Designing a nanobody against a Pseudomonas ester cyclase

This site on a Pseudomonas ester cyclase mixes oily side chains with charged ones across helices, strands and loops. A binder has to cover nonpolar surface while compensating any polar group it pulls away from water. Here the binder is a nanobody, mutated round by round from the best design so far, called the parent. All structures and binding changes come from a model's predictions, and none is measured.

Target sequence: MTDQHRTLIQEWADSWSTPSKQRFLEIFSSDCRYEDVAAGQLMRGKHELGDFFDLIREALPDFKVVSDLISLGEYGGTIQWHMTGTHRGELFGYPATAREIRVRGVCVIGIQGDEIVECTDYYDMKTFYCQLGFDSN

Starting nanobody: EVQLVESGGGLVQPGGSLRLSCAASGGTSRINVFGWFRQAPGKEREFVAAIRVSLGITAYADSVKGRFTISADNSKNTAYLQMNSLKPEDTAVYYCAKVRRWRYSDWGQGTLVTVSS

Co-folded model of the target and the binder:
């Protein structure tokens, strides 16, 4: 059970790091809830989540999520990660900058059976914007 | 559905200033990003500035940095573009836009800015 949860949580990072939308979506339940807290985006179900995946891959074609530490619980776990990529397309209303990012974060993952049912992703949006060359007012 | 109404355009001499306003009504969104774009005759629409209201994070096109300032008043659901040191090259129809999910999907009708002697 815990080994299965660790494998599924690791696959969350690995599947984000490839261009395969099918591989990414197949680890989620059909009624999954996925929140990117820093971006202010909440996706319900695979259709909305797939659209979000496409947005990220279009904006950051070389996007990677690297697992740094997985902490397991009875009903899922957390993953500390860092993401990398090059900003090649419009992202959340901001035009491409050609700049690279390296940003740390954590995702809280809920699991039922062999599927992810809930994912809540936290990261430092100010560092992200600063790396892209944007400023605070 | 979000409706956007721009105001504040007009004729101004080079070196002058104008302040554009964009009032938004209707709809709600977790992300609250306003953008300003402009389109000169015979040219494609281009990005001018953006602000994520809750965070105060701004971006500017290189051609306007240091001269234009985007701001917002969340209580009025309004964004502003303060345009200083205006040049003839700034002549365009200026459009306000708002991100609904993760792309600009709501656009105003535009307000004309003419910079001429």
């Amino acid at each position: 059970m815990t080994d299965q949860h660790r494998t599924l949580i690791q696959e969350w990072a690995d599947s984000w790091s490839t261009p395969s939308k099918q591989r990414f979506l197949e680890i989620f339940s059909s009624d999954c809830r996925y929140e990117d807290v820093a971006a202010g985006q909440l996706m319900r179900g695979k259709h909305e989540l797939g659209d979000f995946f496409d947005l990220i891959r279009e904006a950051l074609p070389d996007f990677k999520v690297v697992s740094d530490l997985i902490s397991l619980g009875e009903y899922g776990g957390t993953i500390q990660w860092h993401m990398t990529g090059t900003h090649r397309g419009e992202l959340f209303g901001y035009p491409a900058t050609a700049r690279e990012i390296r940003v740390r974060g954590v995702c809280v993952i809920g699991i039922q059976g062999d599927e992810i049912v809930e994912c809540t992703d936290y990261y430092d949006m100010k560092t992200f914007y600063c790396q892209l060359g944007f400023d605070s007012n | 559905e979000v409706q956007l109404v721009e105001s504040g355009g007009g004729l101004v001499q080079p070196g002058g200033s104008l302040r554009l306003s964009c009032a938004a009504s209707g709809g709600t969104s977790r992300i609250n990003v306003f953008g300003w774009f402009r389109q000169a005759p015979g040219k494609e629409r281009e990005f001018v500035a953006a602000i994520r209201v809750s965070l105060g994070i701004t971006a500017y096109a290189d051609s306007v940095k240091g001269r234009f300032t985007i701001s917002a008043d969340n209580s009025k659901n309004t964004a502003y573009l303060q345009m200083n040191s205006l040049k003839p090259e700034d002549t365009a129809v200026y459009y306000c836009a708002k991100v609904r999910r993760w792309r600009y999907s709501d656009w105003g009708q535009g307000t004309l800015v003419t910079v001429s002697s």

Residues are numbered sequentially along each chain, without an antibody numbering scheme.

1. If we make A50S, do we lose affinity? Yes, predicted affinity falls sharply. In the parent, A50 in CDR2 rests against the target's Y94. The serine variant cannot be placed on the target with confidence, so its contacts are unknown. A hydroxyl may be costly to bury beside that ring.

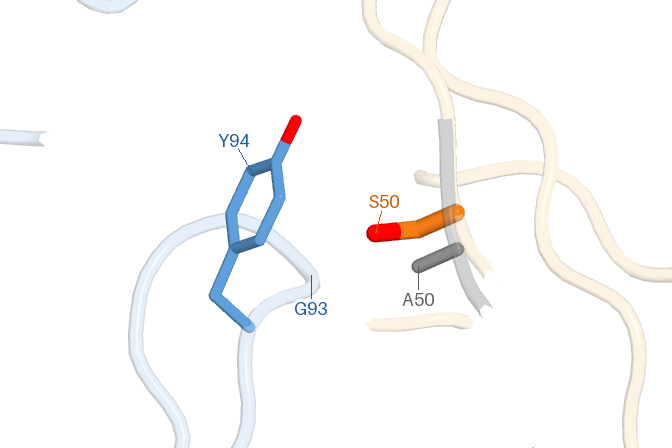
A50S is shown near target G93 and Y94, with the old side chain gray, the new one orange and target residues blue. In every panel, a dashed line is a polar contact in that particular model; a bond that most other predictions lack is treated as absent in the text.

2. Suppose we keep only variants that improve binding: does I31L qualify? It qualifies, as predicted binding goes up. Both side chains at this CDR1 position lie against target F92, and leucine's different branching may fit the ring better. The gain comes although binder A50 loses touch with target Y94 and binder R101 loses its backbone hydrogen bond to target Q41. I31L joins the parent.

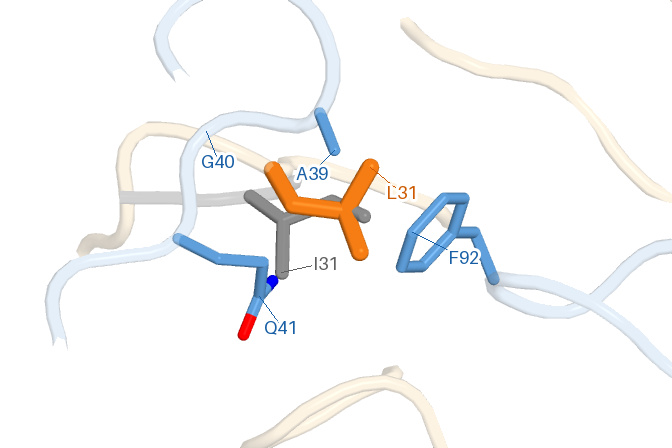
I31L is shown with target A39, G40, Q41 and F92.

3. Is L31R likely to be harmful to binding? Yes, it is predicted to be harmful. Arginine leaves target F92 to lie against G40 and hydrogen-bond to the V37 backbone. Its binder neighbour R30 loses both a salt bridge to target E35 and contact with G40. The new polar bond apparently cannot repay these losses, so leucine stays.

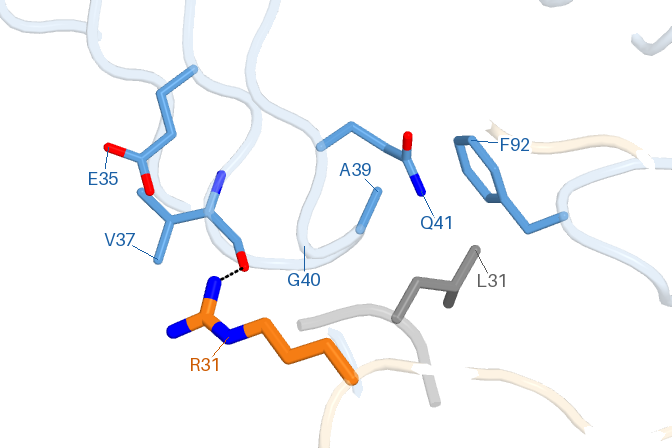
L31R is shown with target E35, V37, G40 and F92.

4. Can we adopt R52N without worrying about losing binding? No, modelled binding drops. R52 in CDR2 hydrogen-bonds to the target's A38 backbone and to Y129, and also lies along Y129. Asparagine keeps only the bond from its own backbone to target Y94, probably because it is too short to reach the other partners.

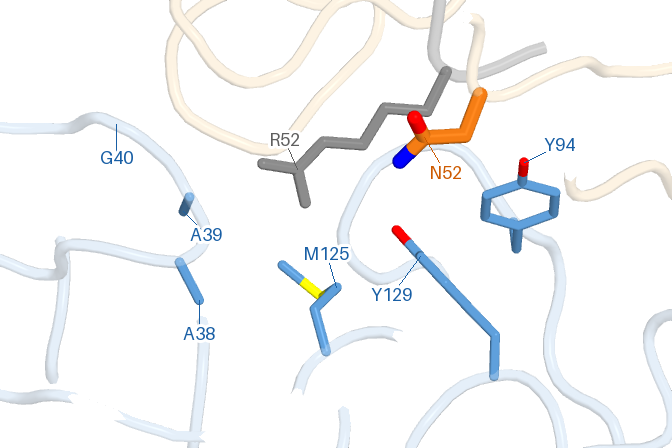
R52N is shown with target A38, Y94 and Y129.

5. What verdict does R52F earn for binding the target? Strongly unfavourable, with predicted binding far down. The model finds no reliable arrangement for this complex. Phenylalanine might seem a natural partner for the target's tyrosines, but its rigid ring cannot supply arginine's hydrogen bonds to target A38 and Y129, which may explain the loss.

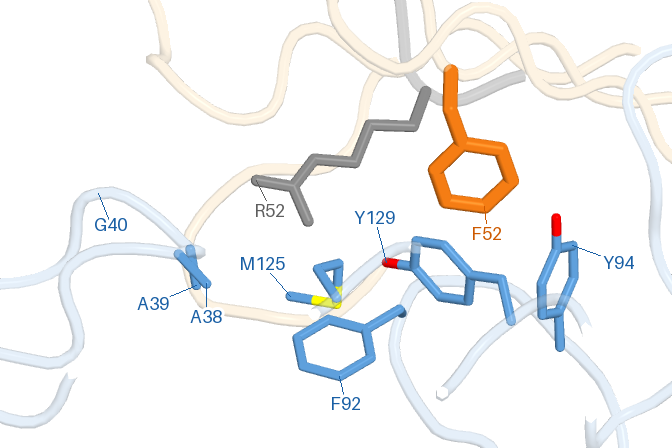
R52F is shown with target A38, F92, Y94 and Y129.

6. What happens to affinity when L55I is introduced? Computed affinity holds about steady. Either isomer at this CDR2 position covers target M125 and Y129, suggesting that this helical surface accepts some variation in nonpolar shape. Binder V33 slips off target Y94, and binder R52 stops resting on target Y129, at little apparent cost. The parent keeps leucine.

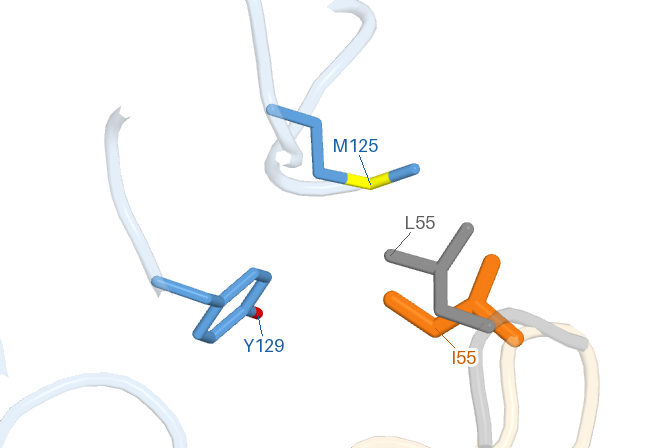
L55I is shown with target M125 and Y129.

7. If we make R52K, do we lose affinity? Yes, the predicted loss is large. Lysine retains the positive charge and the backbone bond to target Y94, and it lies against Y94 and Y129. However, the hydrogen bonds to target A38 and Y129 disappear. Charge alone seems insufficient where arginine offers a longer reach and a flat array of hydrogen-bond donors.

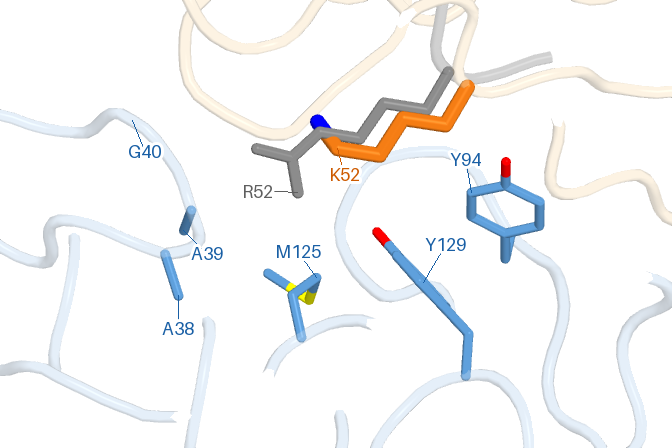
R52K is shown with target A38, Y94 and Y129.

8. Does R101T qualify as an improvement? It does not, as predicted binding goes down. R101 in CDR3 forms a salt bridge with target E48. Threonine gives that up, while its backbone gains a hydrogen bond to target Q41. A short, neutral side chain plausibly suits this acidic neighbourhood less well, and arginine stays.

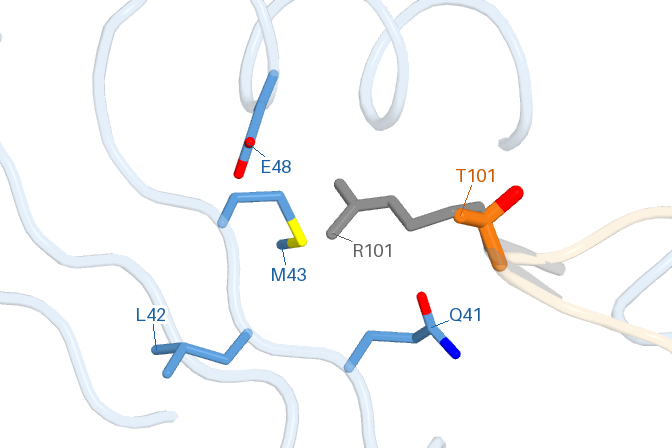
R101T is shown with target Q41, M43 and E48.

9. Is V99Y likely to harm binding? No, it is predicted to be roughly neutral. V99 in CDR3 only grazes target F92 and G93, whereas tyrosine settles against both. In exchange, binder W102 loses contact with target Q41 and F92, and binder R103 loses its salt bridge to target E58. The larger ring seems to redistribute contact without improving the fit, and it is not kept.

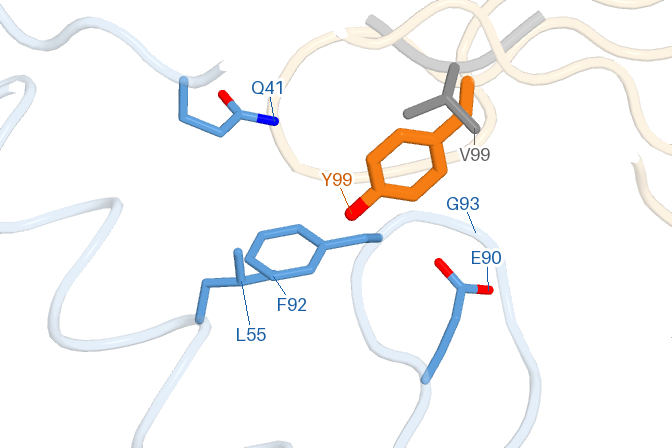
V99Y is shown with target Q41, F92 and G93.

10. Can we adopt R103S without worrying about losing binding? Yes, binding is expected to improve. This CDR3 arginine pairs with target E58, while serine merely brushes target E90. Binder R101 also regains its backbone bond to target Q41. An exposed salt bridge can be worth little once water competes for it, and the smaller residue may let the loop settle better. R103S is carried forward.

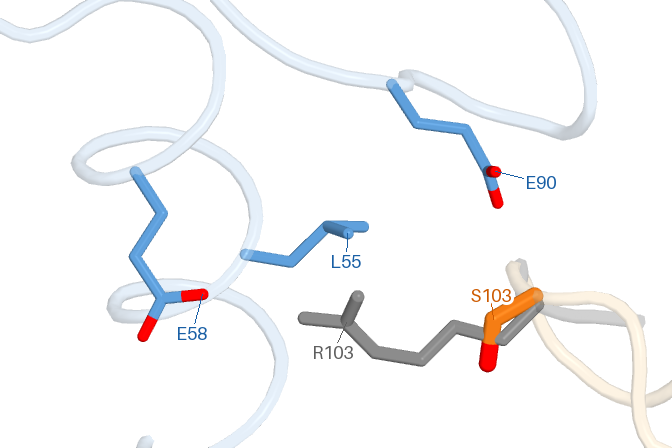
R103S is shown with target L55, E58 and E90.

11. What verdict does S54D earn? Favourable, with predicted binding going up. Neither residue at this CDR2 position makes lasting contact with the target, so the effect is presumably indirect. Binder R30 gains contact with target L42 and binder L55 with target M125, while binder R101 loses its salt bridge to target E48. The contacts do not establish the cause. S54D joins the parent.

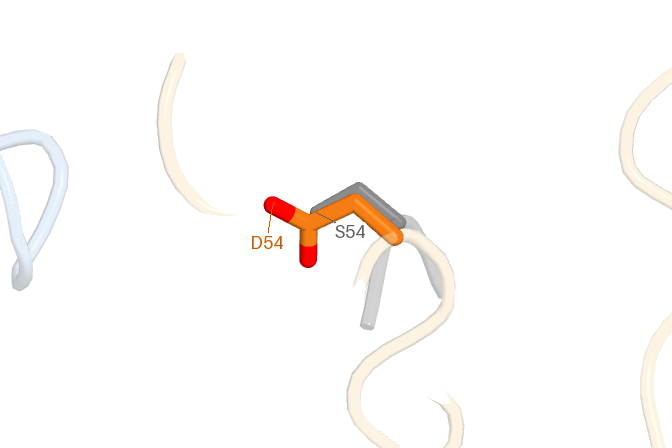
S54D is shown with no target residue near enough to draw.

12. What happens to affinity when V33L is introduced? Predicted affinity falls steeply. Both residues at this CDR1 position touch target Y94, but with leucine present, binder L31 loses target F92. Binder R101 recovers the salt bridge to target E48 and bonds to the L42 backbone, without rescuing the variant. The extra bulk probably disturbs the fit around the target's aromatic loop.

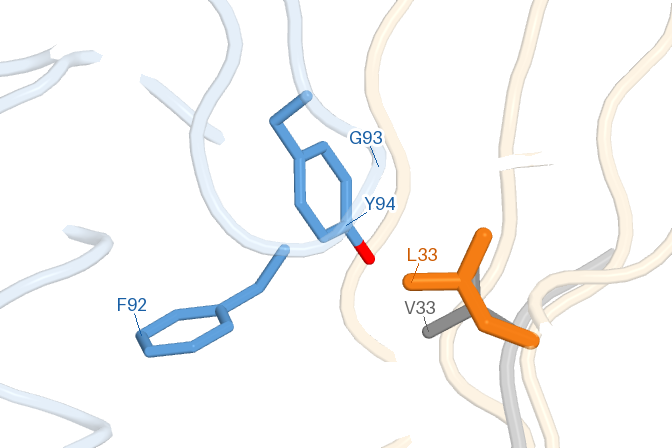
V33L is shown with target F92, G93 and Y94.

13. If we make R52N in the current parent, do we lose affinity? Yes, and the modelled drop is large. Asparagine again keeps only its backbone bond to target Y94, giving up the A38 bond and the packing against Y94 and Y129. Binder R30 also leaves target L42. The mutations adopted since round 4 do not appear to make this arginine dispensable.

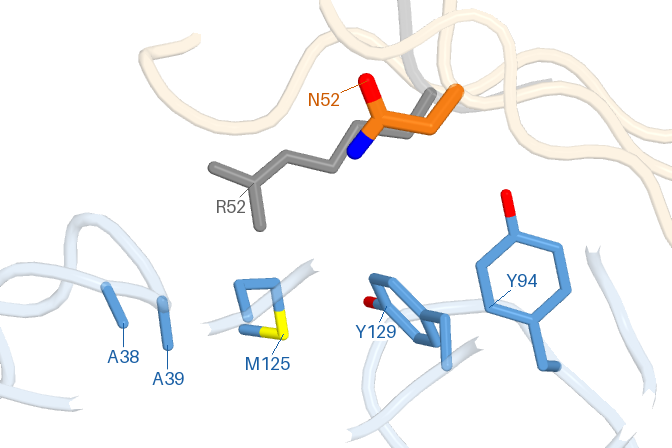
R52N in the updated parent is shown with target A38, Y94 and Y129.

14. Does Y104R qualify as an improvement? No, predicted binding goes far down. Y104 in CDR3 lies against target G93 and hydrogen-bonds to its backbone, whereas arginine finds no stable partner. Binder L55 and I57 also lose contact with target M125 and Y94, respectively. Glycine leaves its backbone accessible, which likely suits a flat ring bearing a hydroxyl.

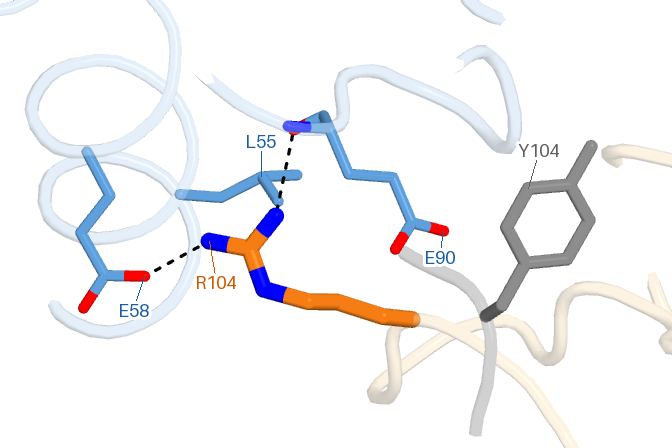
Y104R is shown with target L55, E58 and E90, the old binder being laid onto the new pose.

15. Is A50V likely to harm binding? No, the prediction is close to neutral. Valine maintains alanine's contact with target Y94, although binder V33 loses its own. Set beside the serine result in an earlier parent, this suggests that the position tolerates a little extra bulk more readily than polarity. Alanine stays.

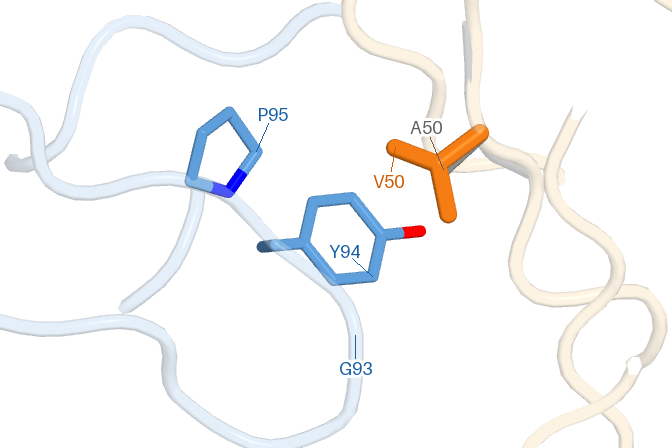
A50V is shown with target G93, Y94 and P95.

16. Can we adopt R52L without worrying about losing binding? No, predicted binding drops heavily. Leucine keeps the backbone bond to target Y94 and still touches Y129, but loses the A38 bond and the packing against Y94. Binder R30, A50 and L55 lose contacts too. Like the other replacements here, it presumably lacks arginine's combination of reach, packing and hydrogen bonding.

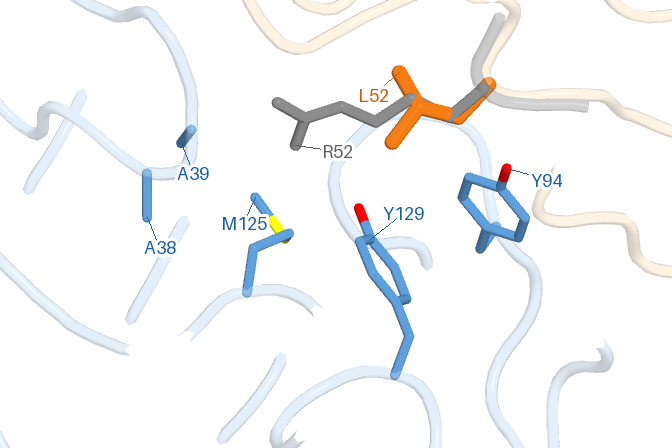
R52L is shown with target A38, Y94 and Y129.

The best design is the parent from round 11, carrying I31L/S54D/R103S. It is predicted to bind far better than the starting nanobody, with a confidently modelled interface.

Final nanobody: EVQLVESGGGLVQPGGSLRLSCAASGGTSRLNVFGWFRQAPGKEREFVAAIRVDLGITAYADSVKGRFTISADNSKNTAYLQMNSLKPEDTAVYYCAKVRRWSYSDWGQGTLVTVSS

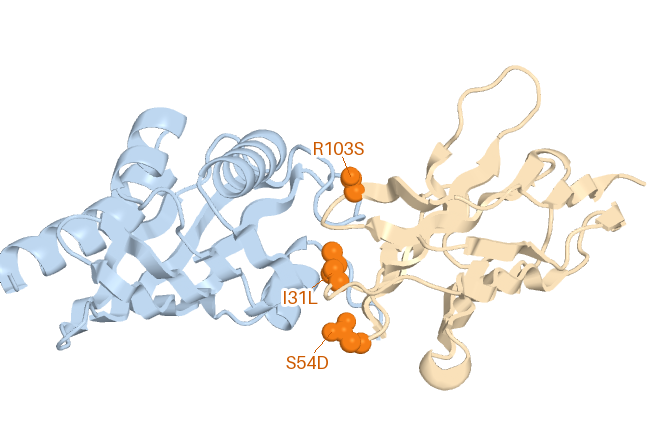
The final complex has the target in pale blue, the binder in pale orange and the side chains that differ from the start as orange spheres.

The predictions favour a close, mostly nonpolar fit around the target's loop from F92 to P95. On the binder, that means leucine at 31, valine at 33, alanine or valine at 50, and tyrosine at 104 against target G93. They most consistently favour arginine at 52, reaching the target's A38 backbone while lying against Y94 and Y129. Leucine or isoleucine at 55 covers target M125 and Y129.

Binder R30, F47, I57, A59 and W102 also carry the modelled interface, with W102 covering target D51, F52, L55 and F92, but these positions are untested. Elsewhere, the predictions prefer aspartate at 54, serine at 103, and arginine over threonine at 101, even though the final model lacks R101's salt bridge.

The changes they disfavour are replacing R52, putting serine at 50, enlarging V33 to leucine, and placing arginine at 31 or 104. Preserving the fit around the target's aromatic residues appears to matter more than collecting salt bridges.